# Mutating a minibinder against fluoroacetyl-CoA thioesterase

The target was a bacterial fluoroacetyl-CoA thioesterase, possibly a single domain of it. The binding site combined its N-terminal loop and following strand with the end of a helix and the loop beyond.

Target sequence: MKNKLQEGMFVEKRIQTTQEMAASRFHESSPRVLSTPSLITFVQTTCADLMAPFLEKGEMAVSTRIEMNHLASTPIGMTVTIKAEIIKIEDKRIYFKVEAFDEVEKIASGYNDMYIIDEERFERGIKRKLTGVKKNHSGY

Starting minibinder, 85 residues: DLYLLLTAKKDGKKVTATTDVIYRDKDGNKKTKTFTLKFKSAFDFYKNVEKKIKKKIKEIFGKDVKSVDVIGYVKKTNTFLIKLD

Modelled complex:
Amino acid sequence: MKNKLQEGMFVEKRIQTTQEMAASRFHESSPRVLSTPSLITFVQTTCADLMAPFLEKGEMAVSTRIEMNHLASTPIGMTVTIKAEIIKIEDKRIYFKVEAFDEVEKIASGYNDMYIIDEERFERGIKRKLTGVKKNHSGY
Amino acid sequence: DLYLLLTAKKDGKKVTATTDVIYRDKDGNKKTKTFTLKFKSAFDFYKNVEKKIKKKIKEIFGKDVKSVDVIGYVKKTNTFLIKLD
């Protein structure tokens, strides 16, 4: 049995929602329900956590595309279940189908596309971008 | 943390579980150790697989496993992704 990621592999993760995850934290007039950005964060971390055991040293997983329908609101304090399944693997690209449920109903569905990157190459690219900013802003 | 990929296959009445343990060495490199567990029947497998996993991990890594949690599954290959605490 290879220790590689496999199509059809799925994970479930349960998350207790708390006030720092609320829509009102981002928009004061919003109700005290789970915000879409927080839900997306949980989807992305759930997928990344599934991938982590299979990564080589110096690799990391990043999201490259997220598509999410947030179908229903969830009051803060409820538990949310994230379900993620690998539906396609193309070399370093890992495609997830995702669903989310609160204690009452399905609250989201969509896709999260992940990519396995080399950490050092990524960091060098970031450093080059920062260097370019300094050169373009003479006098810094 | 230790993770297992356990693939269970029937061979007649018996069940063979091919198990890959994924861990990181002291330098952070991903390593895999493979072992096989054999069971007399499907009943023997479900009853005793956790105990045999704990025993084998103690033997190989010297670790006392507190919990064996199935966190993922691949239906096509009948493979379980298991987290060891």
């Amino acid at each position: 049995m290879k220790n590689k990621l496999q199509e059809g592999m799925f994970v479930e993760k349960r998350i207790q929602t708390t006030q720092e995850m609320a829509a009102s934290r981002f928009h004061e007039s919003s109700p005290r329900v789970l915000s879409t950005p927080s839900l997306i964060t949980f989807v992305q971390t759930t997928c990344a956590d599934l991938m982590a055991p299979f990564l080589e040293k110096g690799e990391m997983a990043v999201s490259t595309r997220i598509e999410m329908n947030h179908l229903a609101s969830t009051p803060i304090g409820m538990t949310v279940t994230i379900k993620a399944e690998i539906i396609k693997i193309e070399d370093k690209r890992i495609y997830f189908k995702v669903e989310a449920f609160d204690e009452v109903e399905k609250i989201a569905s969509g896709y999260n596309d992940m990519y396995i990157i080399d950490e050092e190459r990524f960091e060098r690219g970031i450093k080059r971008k920062l260097t370019g900013v300094k050169k373009n802003h003479s006098g810094y | 943390d230790l993770y297992l990929l356990l693939t269970a296959k029937k061979d007649g009445k018996k069940v063979t579980a091919t198990t890959d343990v994924i861990y990181r060495d002291k330098d952070g490199n991903k390593k895999t150790k493979t072992f096989t567990l054999k069971f007399k029947s499907a009943f023997d497998f479900y009853k005793n697989v956790e105990k045999k996993i704990k025993k084998k991990i103690k033997e190989i890594f010297g670790k006392d496993v507190k919990s064996v949690d199935v966190i993922g599954y691949v239906k096509k290959t009948n493979t379980f992704l298991i987290k060891l605490d």

All structures and binding outcomes here were predicted by computation, and none has experimental support.

Target residues are always labelled as such, and all others belong to the binder. At the start, L5, I22 and L81 surrounded target F54, while R24 and K30 hydrogen-bonded to the nearby target backbone. Each mutant was built on the baseline, the best design so far, and compared with it.

## R24→Y/L81→F

R24, on strand 2, hydrogen-bonded to the backbone of target A52 and L55, and L81, on strand 5, lay against target F54. Against the baseline, this mutant was predicted to lose heavily on binding and was discarded. No reliable complex emerged. Either lost hydrogen bonds or crowding by the new rings could have been responsible.

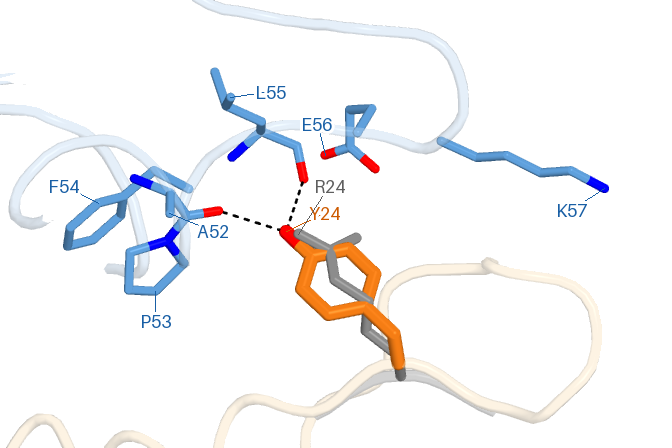
R24→Y near target A52, P53, F54, L55, E56 and K57, with the old side chain gray, the new one orange and target residues blue. Throughout, dashed lines are the polar contacts of just the one model drawn; the text follows the consensus of the predictions, so the two can differ.

## D20→K/R24→K

On strand 2, D20 touched target M1 and R24 held the target backbone. Predicted recognition of the target was far poorer, and the baseline stood. The binder could not be placed with confidence. Lysine keeps arginine's charge but lacks its broad array of hydrogen-bond donors, which may have mattered, as may the charge reversal at position 20.

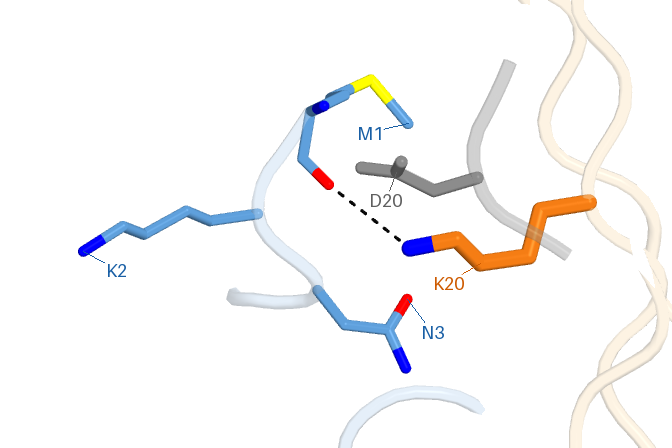
D20→K near target M1, K2 and N3.

## Y73→Q

Y73, on strand 4, rested against target F10. The computed verdict was improved binding, and the mutant became the baseline. Q73 formed a backbone-to-backbone hydrogen bond with target F10, while K75 formed another with target G8 and packed against both. Removing the ring probably let the two main chains approach and pair.

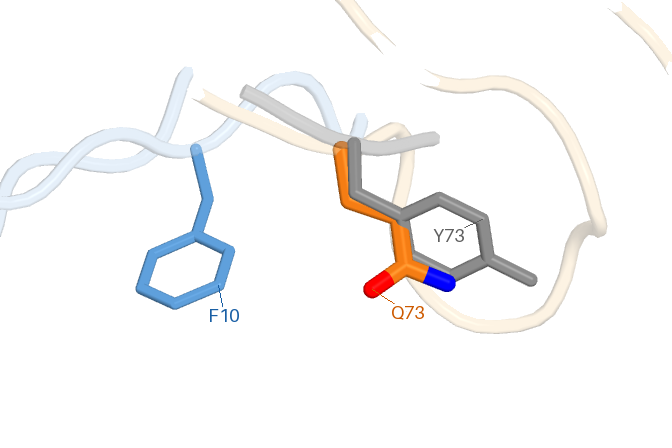
Y73→Q beside target F10.

## R24→L/G28→D

R24 bonded to the backbone of target A52 and L55, whereas G28, on strand 3, only grazed target K57. The mutant was predicted to bind more loosely and was dropped. L24 made no lasting contact, and D28 remained marginal. K30 switched backbone partners and lost its salt bridge to target E56. The likeliest cause was that leucine's side chain cannot donate hydrogen bonds.

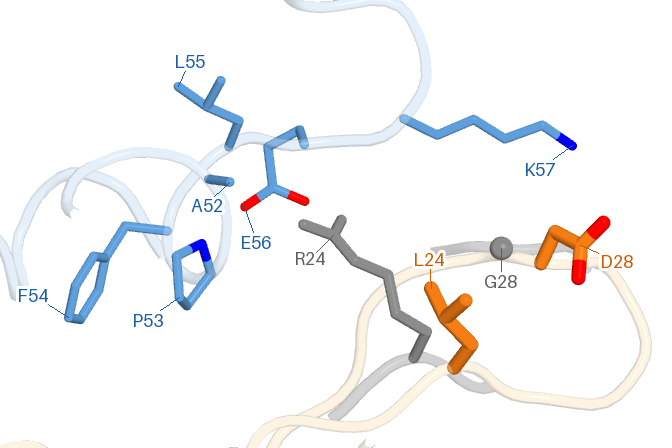
R24→L/G28→D near target A52, P53, F54, L55, E56 and K57.

## T18→E/V74→N

T18, on strand 2, had no stable contact, and V74, on strand 4, leaned on target M9. The pair won on predicted binding and became the baseline. N74 hydrogen-bonded to target Q6 and the backbone of target E7, and packed against target G8 and M9. T77 also bonded to target Q6, although K75 let go of target G8. Since E18 found no steady partner, the gain probably came from an amide suited to this polar loop.

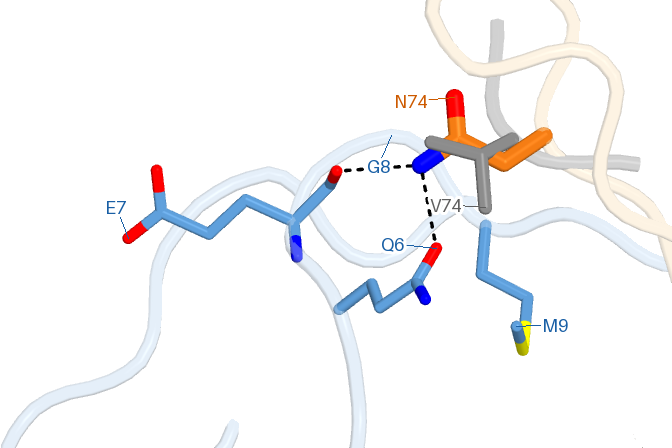
V74→N beside target Q6, E7, G8 and M9.

## Y3→E/D20→S

Y3, on strand 1, covered target P53, while D20 now only brushed target K2. Modelled recognition was much poorer, so neither mutation was kept. No dependable binding mode was found. Aromatic rings pack well against proline, making the charged replacement of Y3 the likelier culprit.

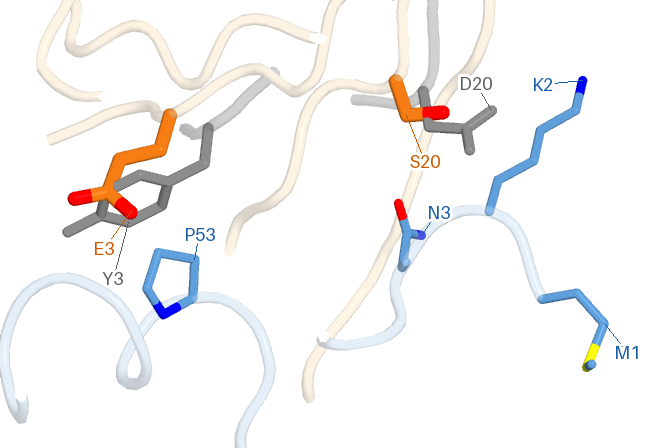
Y3→E/D20→S near target M1, K2, N3 and P53.

## D27→F/L81→V

The backbone of loop residue D27 hydrogen-bonded to target K57, and L81 contacted target F54. The predicted verdict was reduced binding, and the mutant was set aside. F27 kept the backbone bond, and V81 touched target M9 and F54, so the contacts did not explain the loss. Valine may have filled the space less well.

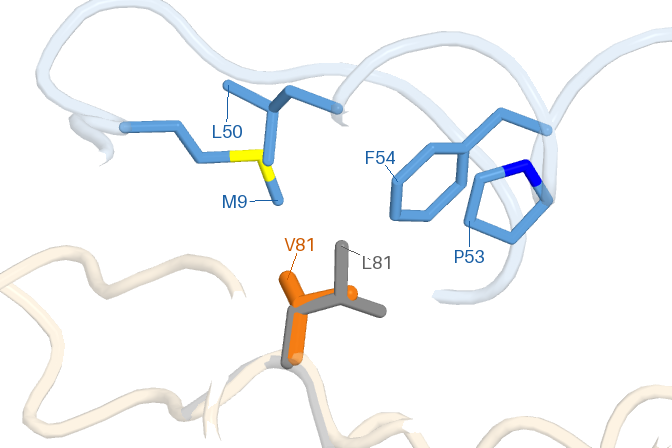
L81→V near target M9, L50, P53 and F54.

## Q73→Y/L81→F

Q73 paired with the backbone of target F10, and L81 adjoined target F54. This binder was expected to be far looser than the baseline and was rejected. It had no convincing docked position. Restoring tyrosine undid an earlier gain, and phenylalanine may have added crowding.

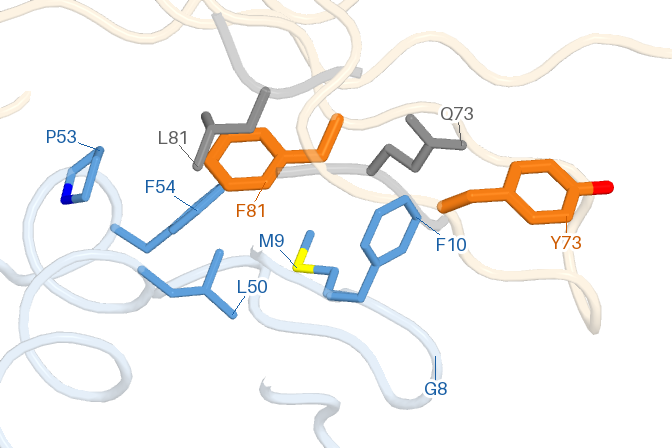
Q73→Y/L81→F near target G8, M9, F10, L50, P53 and F54.

## T16→I

T16, on strand 2, made no persistent contact with the target. The mutant roughly tied with the baseline on predicted binding and was not adopted. I16 was equally uninvolved, suggesting that this position lay outside the interface.

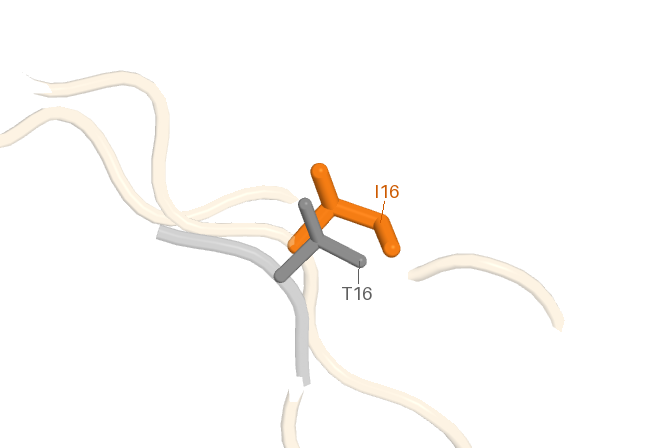
T16→I, with no target residue close enough to be drawn.

## K30→L

K30, on strand 3, hydrogen-bonded to the backbone of target F54 and formed a salt bridge with target E56. Predicted recognition was intact but no better, so lysine stayed. L30 packed against target M1, F54 and E56, and D20 gained a salt bridge to target K4. These contacts may have offset the lost polar bonds.

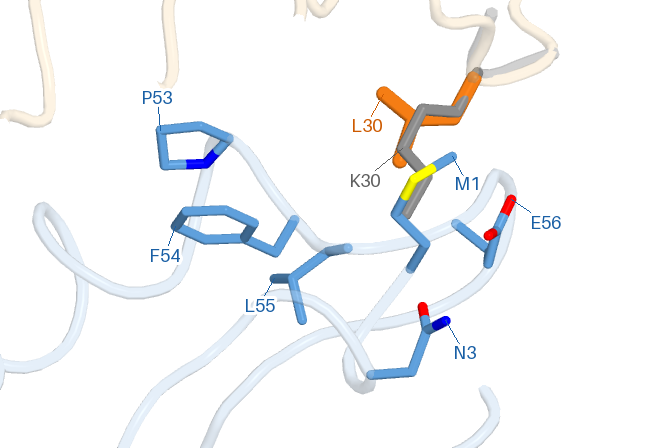
K30→L near target M1, N3, P53, F54, L55 and E56.

## Y3→E/Q73→M/N74→S

Y3 sat on target P53, Q73 paired with target F10, and N74 engaged target Q6 through M9. The computed verdict was sharply reduced binding, and the baseline was retained. No trustworthy complex was obtained. Both mutants containing Y3→E had now fared badly, though here the shorter serine may also have broken the bonds made by N74.

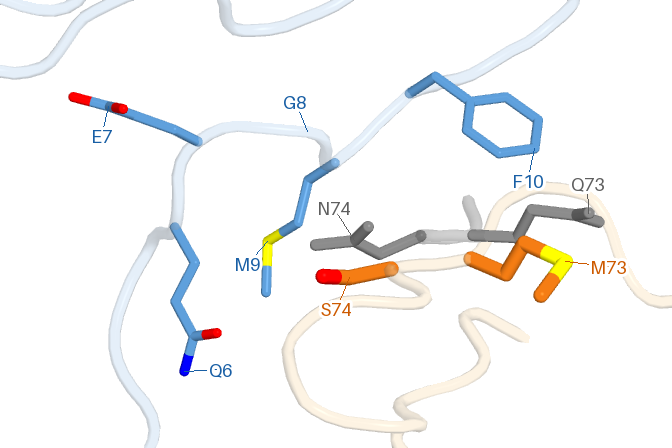
Q73→M/N74→S near target Q6, E7, G8, M9 and F10.

## D20→K/R24→H/K30→I

D20 skimmed target K2, R24 bonded to the backbone of target A52, P53 and L55, and K30 held target F54 and E56. The mutant was predicted to be much looser and was discarded. Its placement was uncertain. Because leucine had been tolerated at position 30, suspicion fell mainly on the shorter histidine or the reversed charge at position 20.

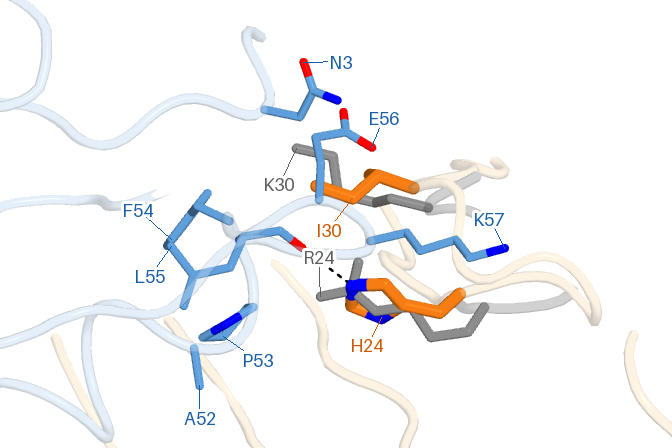
R24→H/K30→I near target N3, A52, P53, F54, L55, E56 and K57.

## K30→M/Q73→Y/L81→F

K30 bonded to target F54 and E56, Q73 paired with target F10, and L81 abutted target F54. Against the baseline, the mutant lost badly on predicted binding and was dropped. M30 kept only packing contacts, Y73 paired with target G8 instead, and F81 moved to target Q6 and M9. L5 also lost target F54. The two larger rings may have pushed the binder out of register.

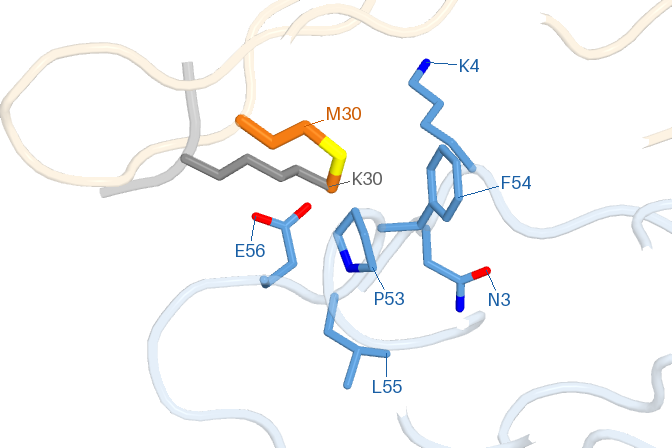
K30→M near target N3, K4, P53, F54, L55 and E56.

## L5→F/F43→K

L5, on strand 1, touched target F54, while F43, in the binder's helix, had no regular target partner. Predicted recognition was better, and both mutations were carried forward. F5 retained target F54 and reached target K2 and N3, while D20 gained a hydrogen bond to target N3. K43 stayed out of contact, so the broader side chain at position 5 was the probable contributor.

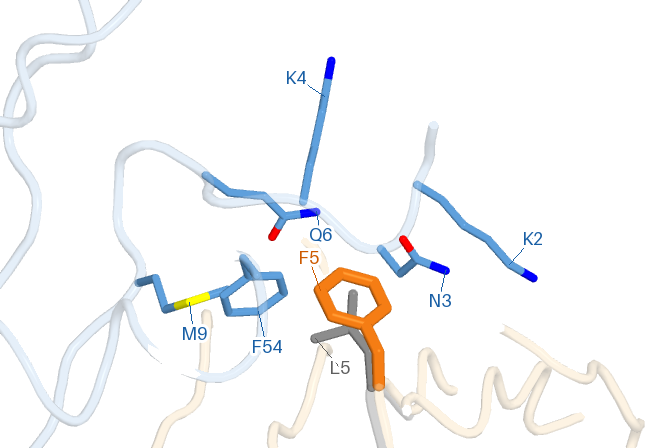
L5→F near target K2, N3, K4, Q6, M9 and F54.

## L2→M/G72→A/K75→R

L2, on strand 1, lacked a steady contact. G72, on strand 4, scarcely reached target F10 and L50, and loop residue K75 lay against target F10. The predicted verdict was improved binding, giving a new baseline. A72 packed against target L50, R75 stayed on target F10, and M2 remained uninvolved. The added methyl group plausibly filled a small gap, although it was never tested alone.

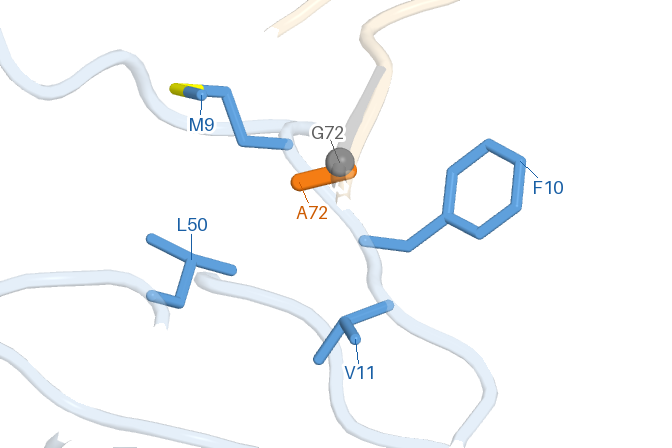
G72→A near target M9, F10, V11 and L50.

## D27→S

D27 hydrogen-bonded through its backbone to target K57. The mutant was modelled as on par with the baseline, which was kept. S27 made the same bond, as expected of a main-chain interaction.

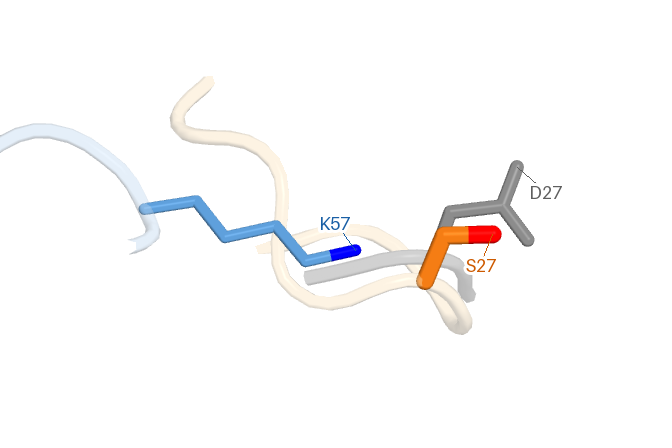
D27→S beside target K57.

## The design with L2→M/L5→F/T18→E/F43→K/G72→A/Y73→Q/V74→N/K75→R

The best design carried these eight mutations and was predicted to bind far better than the start. Its interface was modelled with confidence and included a salt bridge from E18 to target K2, not evident when E18 was introduced.

Final sequence: DMYLFLTAKKDGKKVTAETDVIYRDKDGNKKTKTFTLKFKSAKDFYKNVEKKIKKKIKEIFGKDVKSVDVIAQNRKTNTFLIKLD

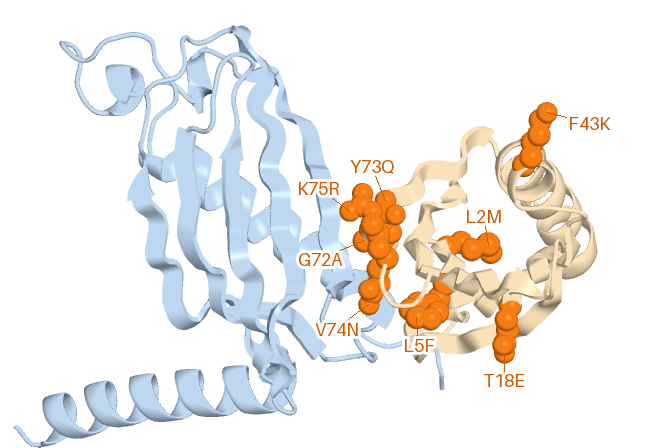
The final complex, with the target pale blue, the binder pale orange and side chains that differ from the start as orange spheres.

## What this target wants from a binder

The predictions favored hydrophobic cover for target P53 and F54, with aromatic rings at binder positions 3 and 5, isoleucine at 22 and leucine at 81. Beside this patch, they favored arginine at 24 to hydrogen-bond to the backbone where the target helix ends. Along the target's strand and preceding loop, they favored glutamine at 73, which allowed backbone pairing, and asparagine at 74 for polar bonds, with alanine at 72 reaching target L50.

Positions 16, 27 and 30 each tolerated a single substitution. The changes to avoid, on these predictions, were replacing R24, putting glutamate at 3, returning tyrosine to 73, and exchanging L81 for phenylalanine or valine. Of these, only the preference at 73 was isolated by a single mutation, and the rest were inferred from combinations.